# Designing a minibinder for an Actinomycetes DUF86 domain-containing protein

Target sequence: MQRELLLIREMIDAATRIREVVGDLDADSLRADTLRLDSVLWNFTVLGEAASQIPDEVKERHPSVGWAQPTRLRNRIVRGYWSADVDILHAAAARDLPKLIDQLSAVLATYETGCGF

Starting binder: SRRRRREAMIRLFIRWARRVAAEEGLAARVTALIEAGRDEEAARYLLARVTNPDDRSEVRKGIRLLRQ

The predicted pose of the binder on its target:
Amino acid sequence: MQRELLLIREMIDAATRIREVVGDLDADSLRADTLRLDSVLWNFTVLGEAASQIPDEVKERHPSVGWAQPTRLRNRIVRGYWSADVDILHAAAARDLPKLIDQLSAVLATYETGCGF
Amino acid sequence: SRRRRREAMIRLFIRWARRVAAEEGLAARVTALIEAGRDEEAARYLLARVTNPDDRSEVRKGIRLLRQ
Repeated sequence: MQRELLLIREMIDAATRIREVVGDLDADSLRADTLRLDSVLWNFTVLGEAASQIPDEVKERHPSVGWAQPTRLRNRIVRGYWSADVDILHAAAARDLPKLIDQLSAVLATYETGCGF
Repeated sequence: SRRRRREAMIRLFIRWARRVAAEEGLAARVTALIEAGRDEEAARYLLARVTNPDDRSEVRKGIRLLRQ
């Protein structure tokens, strides 16, 4: 389905942008850089919204992908709890997003073969 | 709720956009439009004038959100 591919691409784009914005900053430097922190927060909400729209059957087909974490993090951000959680945002960007990008890229590759497996 | 989530996402986008506008020397016009409740118009004004292509891409994402 073309919509699920668009959602997966949107997730990759947002995750990649977060990685680029964080770059080599540590958590304290990110906390102090309000322009970059705002971009990171915004893109985490984009990522989590796209993840929440992925159909359950797609998630069941690719259970190794961490579908739920981005949505949970988006929920913390929109509730306003993120100000105490910059260390969590930084760790997610540094440790979890590279894995998520790789996992999602592998899913896209199955659609290029026409299998969707 | 979906409406509350969308409103929070819009606030985050607008906050980011105001910072980019300030960095680009566009704060006066962008702020005036935002304070008048003309968020999409502020975003389009910024899109036409921001020079960094990554920032331009981000503004386009925000415009799509505002149009929903």

None of these binders has been made or tested, and all structures and binding effects are computed predictions.

## Candidate 1

Q: In the binder, Arg5 rests against the target's like-charged Arg74, while Gly62 grazes target Trp42 and Leu65 packs against it. What does Arg5Leu + Gly62Ser + Leu65Val do?

A: Predicted binding is much weaker, so the starting design remains the current lead. The model cannot place this candidate with confidence. Crowding or lost packing at Trp42 may contribute, but the three mutations cannot be judged separately.

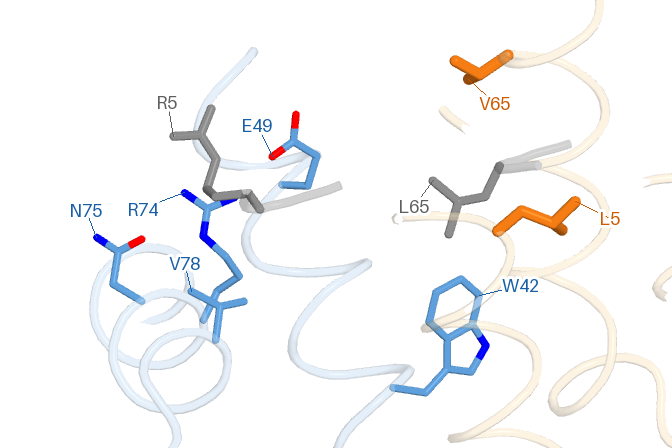
Arg5Leu and Leu65Val overlaid on the earlier pose near target Trp42 and Arg74, with old side chains gray, new ones orange and target residues blue. Dashes in these pictures mark polar contacts in a single prediction; a bond that most other predictions lack is treated as absent in the text.

## Candidate 2

Q: On the binder's first helix, Ala8 touches target Val78 and Glu23 touches target Leu35. Arg19 lies against the target's Thr34, Leu35 and Asp38, hydrogen-bonding to the threonine and forming a salt bridge with the aspartate. How does Ala8Tyr + Arg19Thr + Glu23Tyr fare?

A: It comes out far behind in the prediction, with no reliable pose. Short, neutral threonine cannot replace arginine's salt bridge, though either bulky tyrosine could also be responsible.

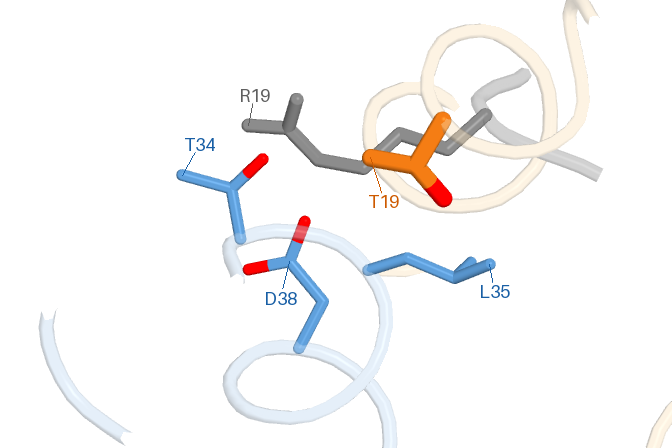
Arg19Thr overlaid on the earlier pose beside target Thr34, Leu35 and Asp38.

## Candidate 3

Q: Asp55, on the binder's fourth helix, forms a salt bridge with target Arg17. What follows from Asp55Tyr?

A: Predicted affinity is much higher, and this becomes the current lead. Tyr55 only brushes the target's Arg17 and Leu35. Elsewhere, binder Glu58 gains packing against target Asn43 and a backbone hydrogen bond with Trp42, and binder Lys61 meets target Val46, while binder Met9 leaves Trp42. The fourth helix may be settling into a better position, since the tyrosine's own contacts explain little.

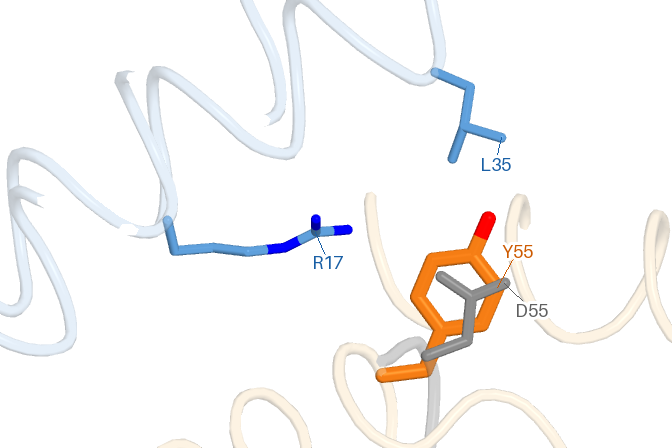
Asp55Tyr with target Arg17 and Leu35.

## Candidate 4

Q: Binder Glu58 packs against the target's Arg17 and Asn43, pairs with Arg17's charge, hydrogen-bonds to Ser39 and Asn43, and has that backbone bond with Trp42. What happens with Glu58Met?

A: Predicted binding is about the same, and the current lead stays. Met58 gives up the salt bridge and side-chain hydrogen bonds, but keeps the backbone bond and packs against Trp42. Binder Trp16 also gains a hydrogen bond to Ser39. These gains plausibly offset the lost polar contacts.

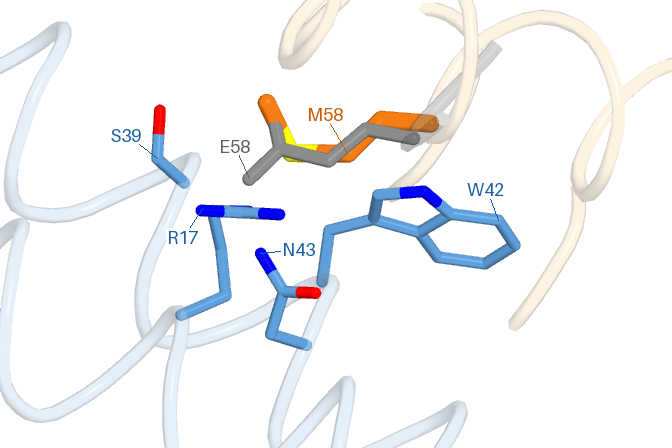
Glu58Met among target Arg17, Ser39, Trp42 and Asn43.

## Candidate 5

Q: Binder Arg19 still holds the target's Thr34, Leu35 and Asp38. What is the effect of Arg19Tyr alone?

A: The mutation is predicted to diminish binding sharply, and the pose becomes uncertain. Tyrosine can pack and donate a hydrogen bond, but it has no positive charge to offer Asp38, which is the likely problem.

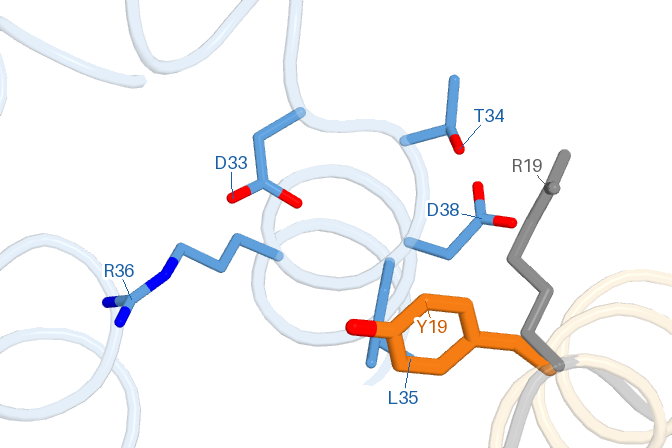
Arg19Tyr overlaid on the earlier pose near target Thr34, Leu35 and Asp38.

## Candidate 6

Q: Binder Arg11, on the first helix, and Leu47, on the third, make no lasting target contact. Asp54, on the fourth, packs and forms a salt bridge with target Arg17, close to the like-charged Glu20. Where does Arg11Glu + Leu47Val + Asp54Glu land?

A: It comes out ahead in the prediction, and all three mutations enter the current lead. Glu11 and Val47 remain off the interface. Glu54 still lies against Arg17 and near Glu20, but without the salt bridge, while binder Trp16 and Glu23 gain packing against target Leu35. That packing may help, though no single mutation can take the credit.

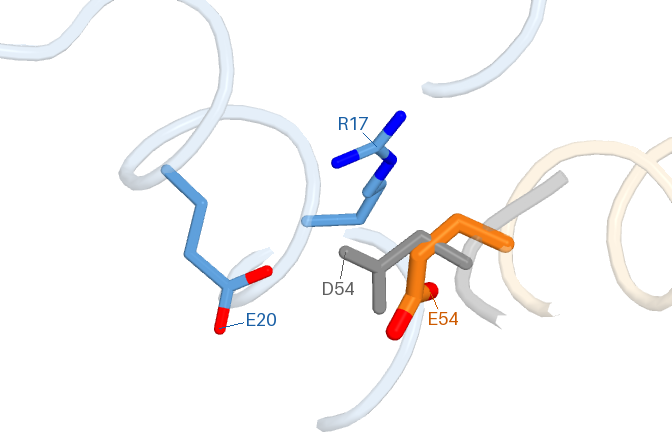
Asp54Glu beside target Arg17 and Glu20.

## Candidate 7

Q: Binder Glu58 now has a salt bridge to target Arg17, plus packing and hydrogen bonds with Trp42 and Asn43. What does Glu58Ile bring?

A: Predicted affinity is far lower, and no dependable pose emerges. Methionine was tolerated here, so losing the charge is probably not the whole explanation. Isoleucine branches close to the backbone and may fit poorly where a flexible chain can thread through.

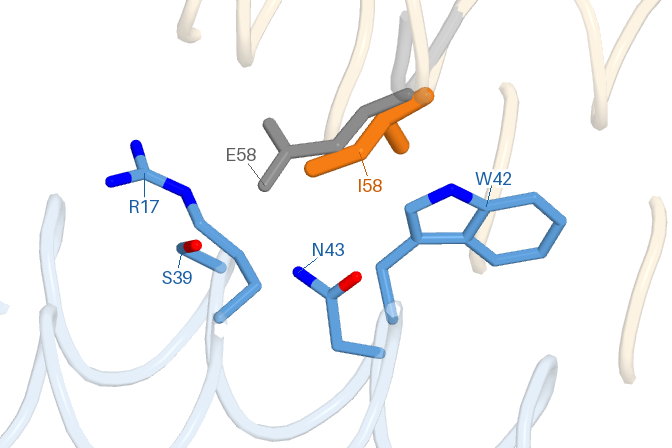
Glu58Ile overlaid on the earlier pose among target Arg17, Ser39, Trp42 and Asn43.

## Candidate 8

Q: Binder Glu54 rests against target Arg17, near the negative charge of Glu20. How does the charge reversal Glu54Lys play out?

A: It is predicted to boost binding and is carried into the current lead. Lys54 keeps the packing against Arg17 and forms a salt bridge with Glu20. Turning a repulsion into an attraction probably accounts for the gain.

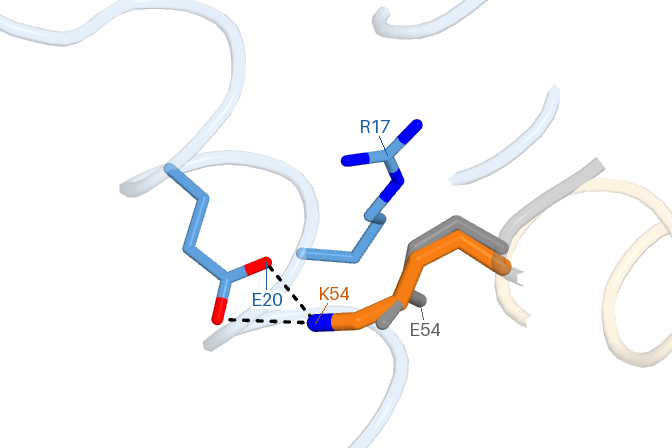
Glu54Lys with target Arg17 and Glu20.

## Candidate 9

Q: Leu12, on the binder's first helix, lightly touches the target's Trp42, Thr45 and Ile77. What comes of Leu12Arg?

A: Predicted binding is much weaker. Arg12 packs against target Leu41 and Trp42, and binder Arg5 gains a salt bridge to target Glu49. However, the binder loses Arg15's bridge to Asp38, Trp16's packing with Leu35 and Glu58's with Trp42. A long, charged side chain in this largely nonpolar spot seems to unsettle its neighbors.

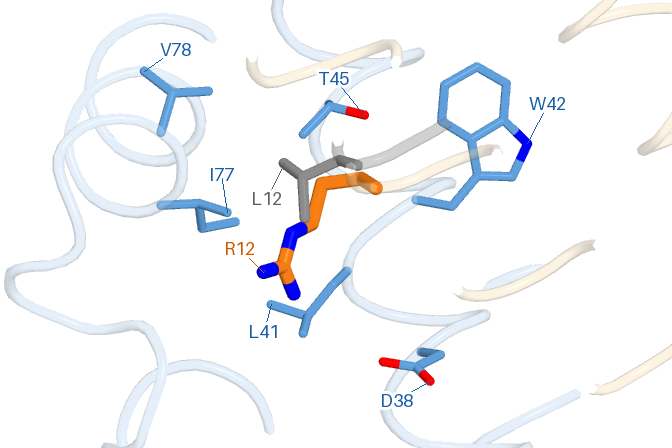
Leu12Arg near target Leu41, Trp42, Thr45 and Ile77.

## Candidate 10

Q: Binder Arg5 lies against target Arg74, Lys54 against Arg17 while bridging to Glu20, and Leu65 against Trp42. What about Arg5Lys + Lys54Glu + Leu65Glu?

A: This candidate falls far behind in the prediction. Lys5 stays by Arg74 and adds contacts with target Asn75 and Val78. Glu54 bridges to Arg17 instead of Glu20, and Glu65 leaves Trp42 and sits near the target's like-charged Glu10. Binder Lys61 reaches Trp42, but Trp16 loses its packing there and Glu58 its backbone bond. The two new negative charges are plausible culprits, though their shares are unknown.

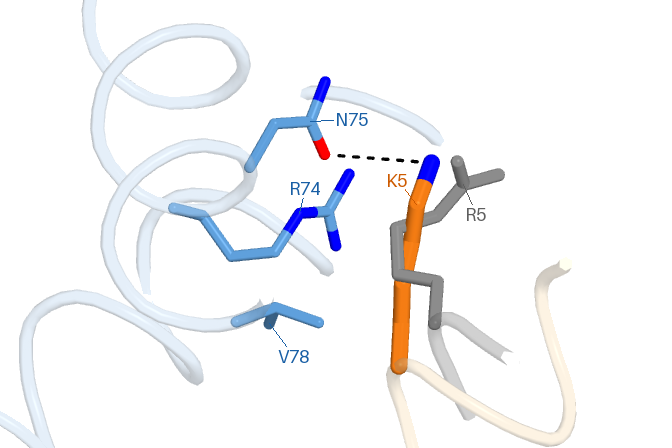
Arg5Lys beside target Arg74, Asn75 and Val78.

## Candidate 11

Q: Binder Leu12 grazes target Trp42, Phe13 packs against the same ring, and Lys54 pairs with target Glu20. How does Leu12Ala + Phe13Met + Lys54Arg compare?

A: Predicted affinity is far lower, with no trustworthy pose. Arginine preserves the charge at position 54, so thinner packing around Trp42 is a reasonable but unproven explanation.

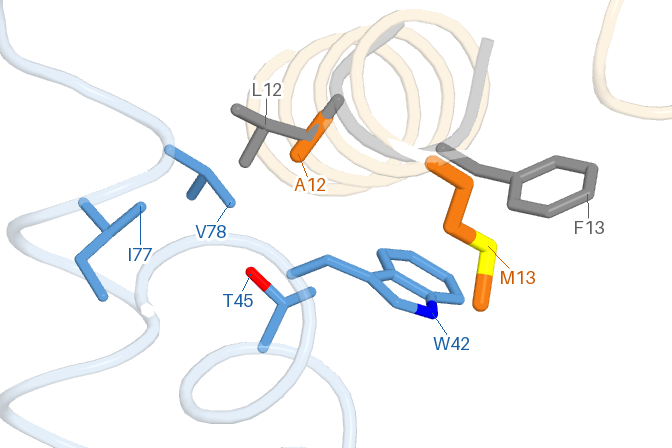
Leu12Ala and Phe13Met overlaid on the earlier pose near target Trp42, Thr45 and Ile77.

## Candidate 12

Q: Binder Leu12 skims the target's Trp42, Thr45 and Ile77, Ala27 on the second helix has no steady target contact, and Lys54 bridges to target Glu20. What does Leu12Phe + Ala27Ser + Lys54Asp do?

A: The combination is predicted to diminish binding greatly. Phe12 reaches the target's Leu41, Ile77 and Trp82, while Ser27 stays off the interface. Asp54 pairs with Arg17 but puts a negative charge back beside Glu20. Binder Trp16 and Glu23 lose target Leu35, and Glu58 loses its backbone bond with Trp42. Either the larger ring or the charge reversal could be shifting the binder.

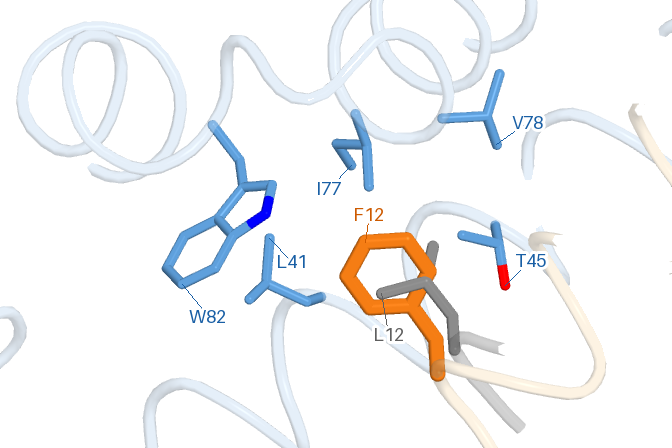
Leu12Phe among target Leu41, Ile77 and Trp82.

## Candidate 13

Q: Trp16, on the binder's first helix, spans the target's Leu35, Asp38, Ser39 and Trp42. What results from Trp16Ile?

A: Predicted binding is much weaker. Ile16 retains Asp38 and Trp42 but misses Leu35 and Ser39. Binder Arg15 gains a hydrogen bond to target Tyr81, yet the Lys54 salt bridge disappears, as does packing by binder Glu23 and Glu58 against Leu35 and Asn43, respectively. Tryptophan's broad ring probably helps seat both helices.

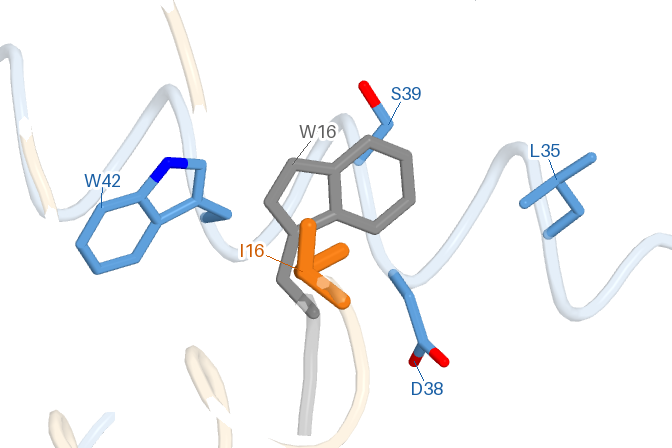
Trp16Ile with target Leu35, Asp38, Ser39 and Trp42.

## Candidate 14

Q: Binder Arg19 packs against the target's Thr34 and Leu35 and pairs with Asp38. How does Arg19Phe fare?

A: It finishes far behind in the prediction, and its placement is uncertain. Like tyrosine and threonine, phenylalanine is uncharged, which supports the inference that Asp38 needs a positive partner here.

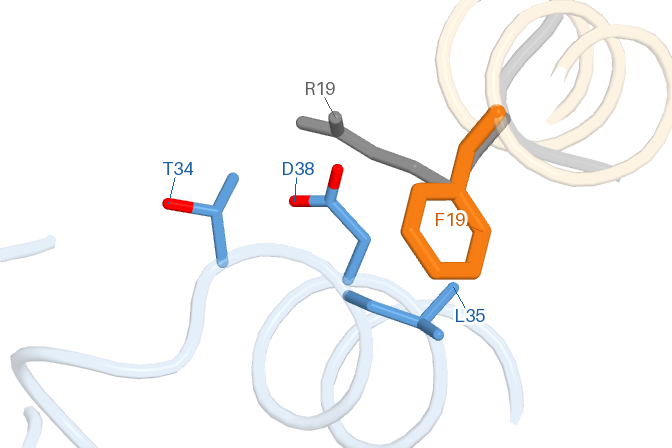
Arg19Phe overlaid on the earlier pose beside target Thr34, Leu35 and Asp38.

## Candidate 15

Q: Binder Glu58 nestles among the target's Arg17, Trp42 and Asn43, with a polar link to each. What happens with Glu58Phe?

A: Predicted affinity is much lower, and the model finds no convincing pose. A rigid ring may be too wide for a site that accepts slender glutamate or methionine.

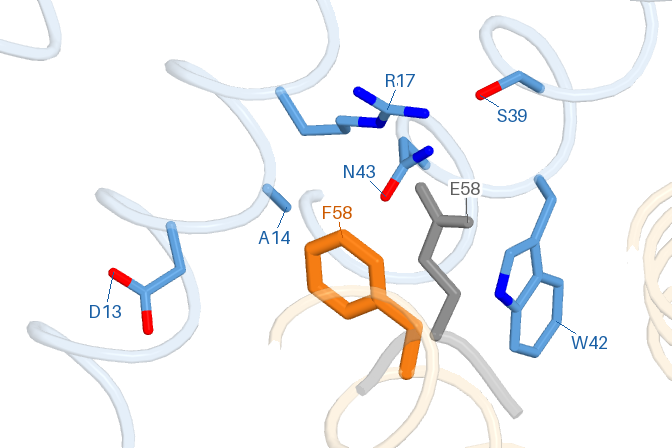
Glu58Phe overlaid on the earlier pose near target Arg17, Ser39, Trp42 and Asn43.

## Candidate 16

Q: Binder Met9 packs against the target's Thr45, Glu49 and Arg74, Leu12 grazes Trp42, Thr45 and Ile77, and Glu58 engages Arg17, Trp42 and Asn43. What follows from Met9Val + Leu12Met + Glu58Val?

A: Predicted binding is far weaker, without a reliable pose. Val58 branches near the backbone as isoleucine does, and Val9 has less reach than methionine, but the cause cannot be assigned to one mutation.

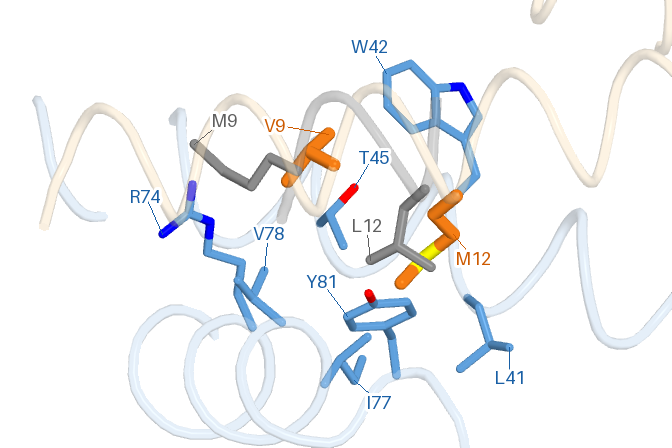
Leu12Met and Met9Val near target Trp42, Thr45, Arg74 and Ile77.

## What this target wants from a binder

Candidate 8 is the best design overall, carrying Arg11Glu + Leu47Val + Asp54Lys + Asp55Tyr relative to the start. Its predicted binding is much stronger, and its interface is modelled with confidence.

Final binder: SRRRRREAMIELFIRWARRVAAEEGLAARVTALIEAGRDEEAARYLVARVTNPKYRSEVRKGIRLLRQ

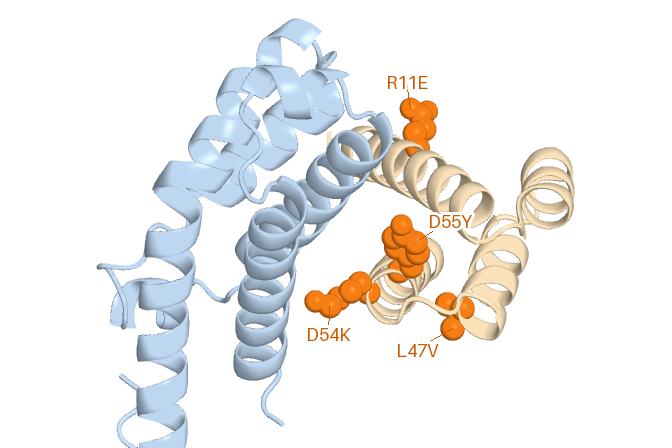
The whole final complex, with the target pale blue, the binder pale orange and side chains that differ from the start as orange spheres.

The binder's first and fourth helices carry the interface. On the first, the predictions favor positively charged Arg19 facing target Asp38 and the broad ring of Trp16 stretching from target Leu35 to Trp42. Binder Arg15 also pairs with Asp38, while Phe13 and the fourth helix's Leu65 pack against Trp42, though none of these three was changed alone.

On the fourth helix, the predictions favor lysine over glutamate at 54 to meet target Glu20, tyrosine over aspartate at 55, and a flexible, unbranched side chain at 58, with glutamate and methionine about equal. Binder Lys61 against target Val46 and Arg64 paired with target Glu10 complete this edge.

The predictions argue against neutral rings at 19, a smaller residue such as isoleucine at 16, arginine at 12, and branched or aromatic side chains at 58. They also suggest judging a mutation across the whole interface, since a new local contact can come with larger losses elsewhere.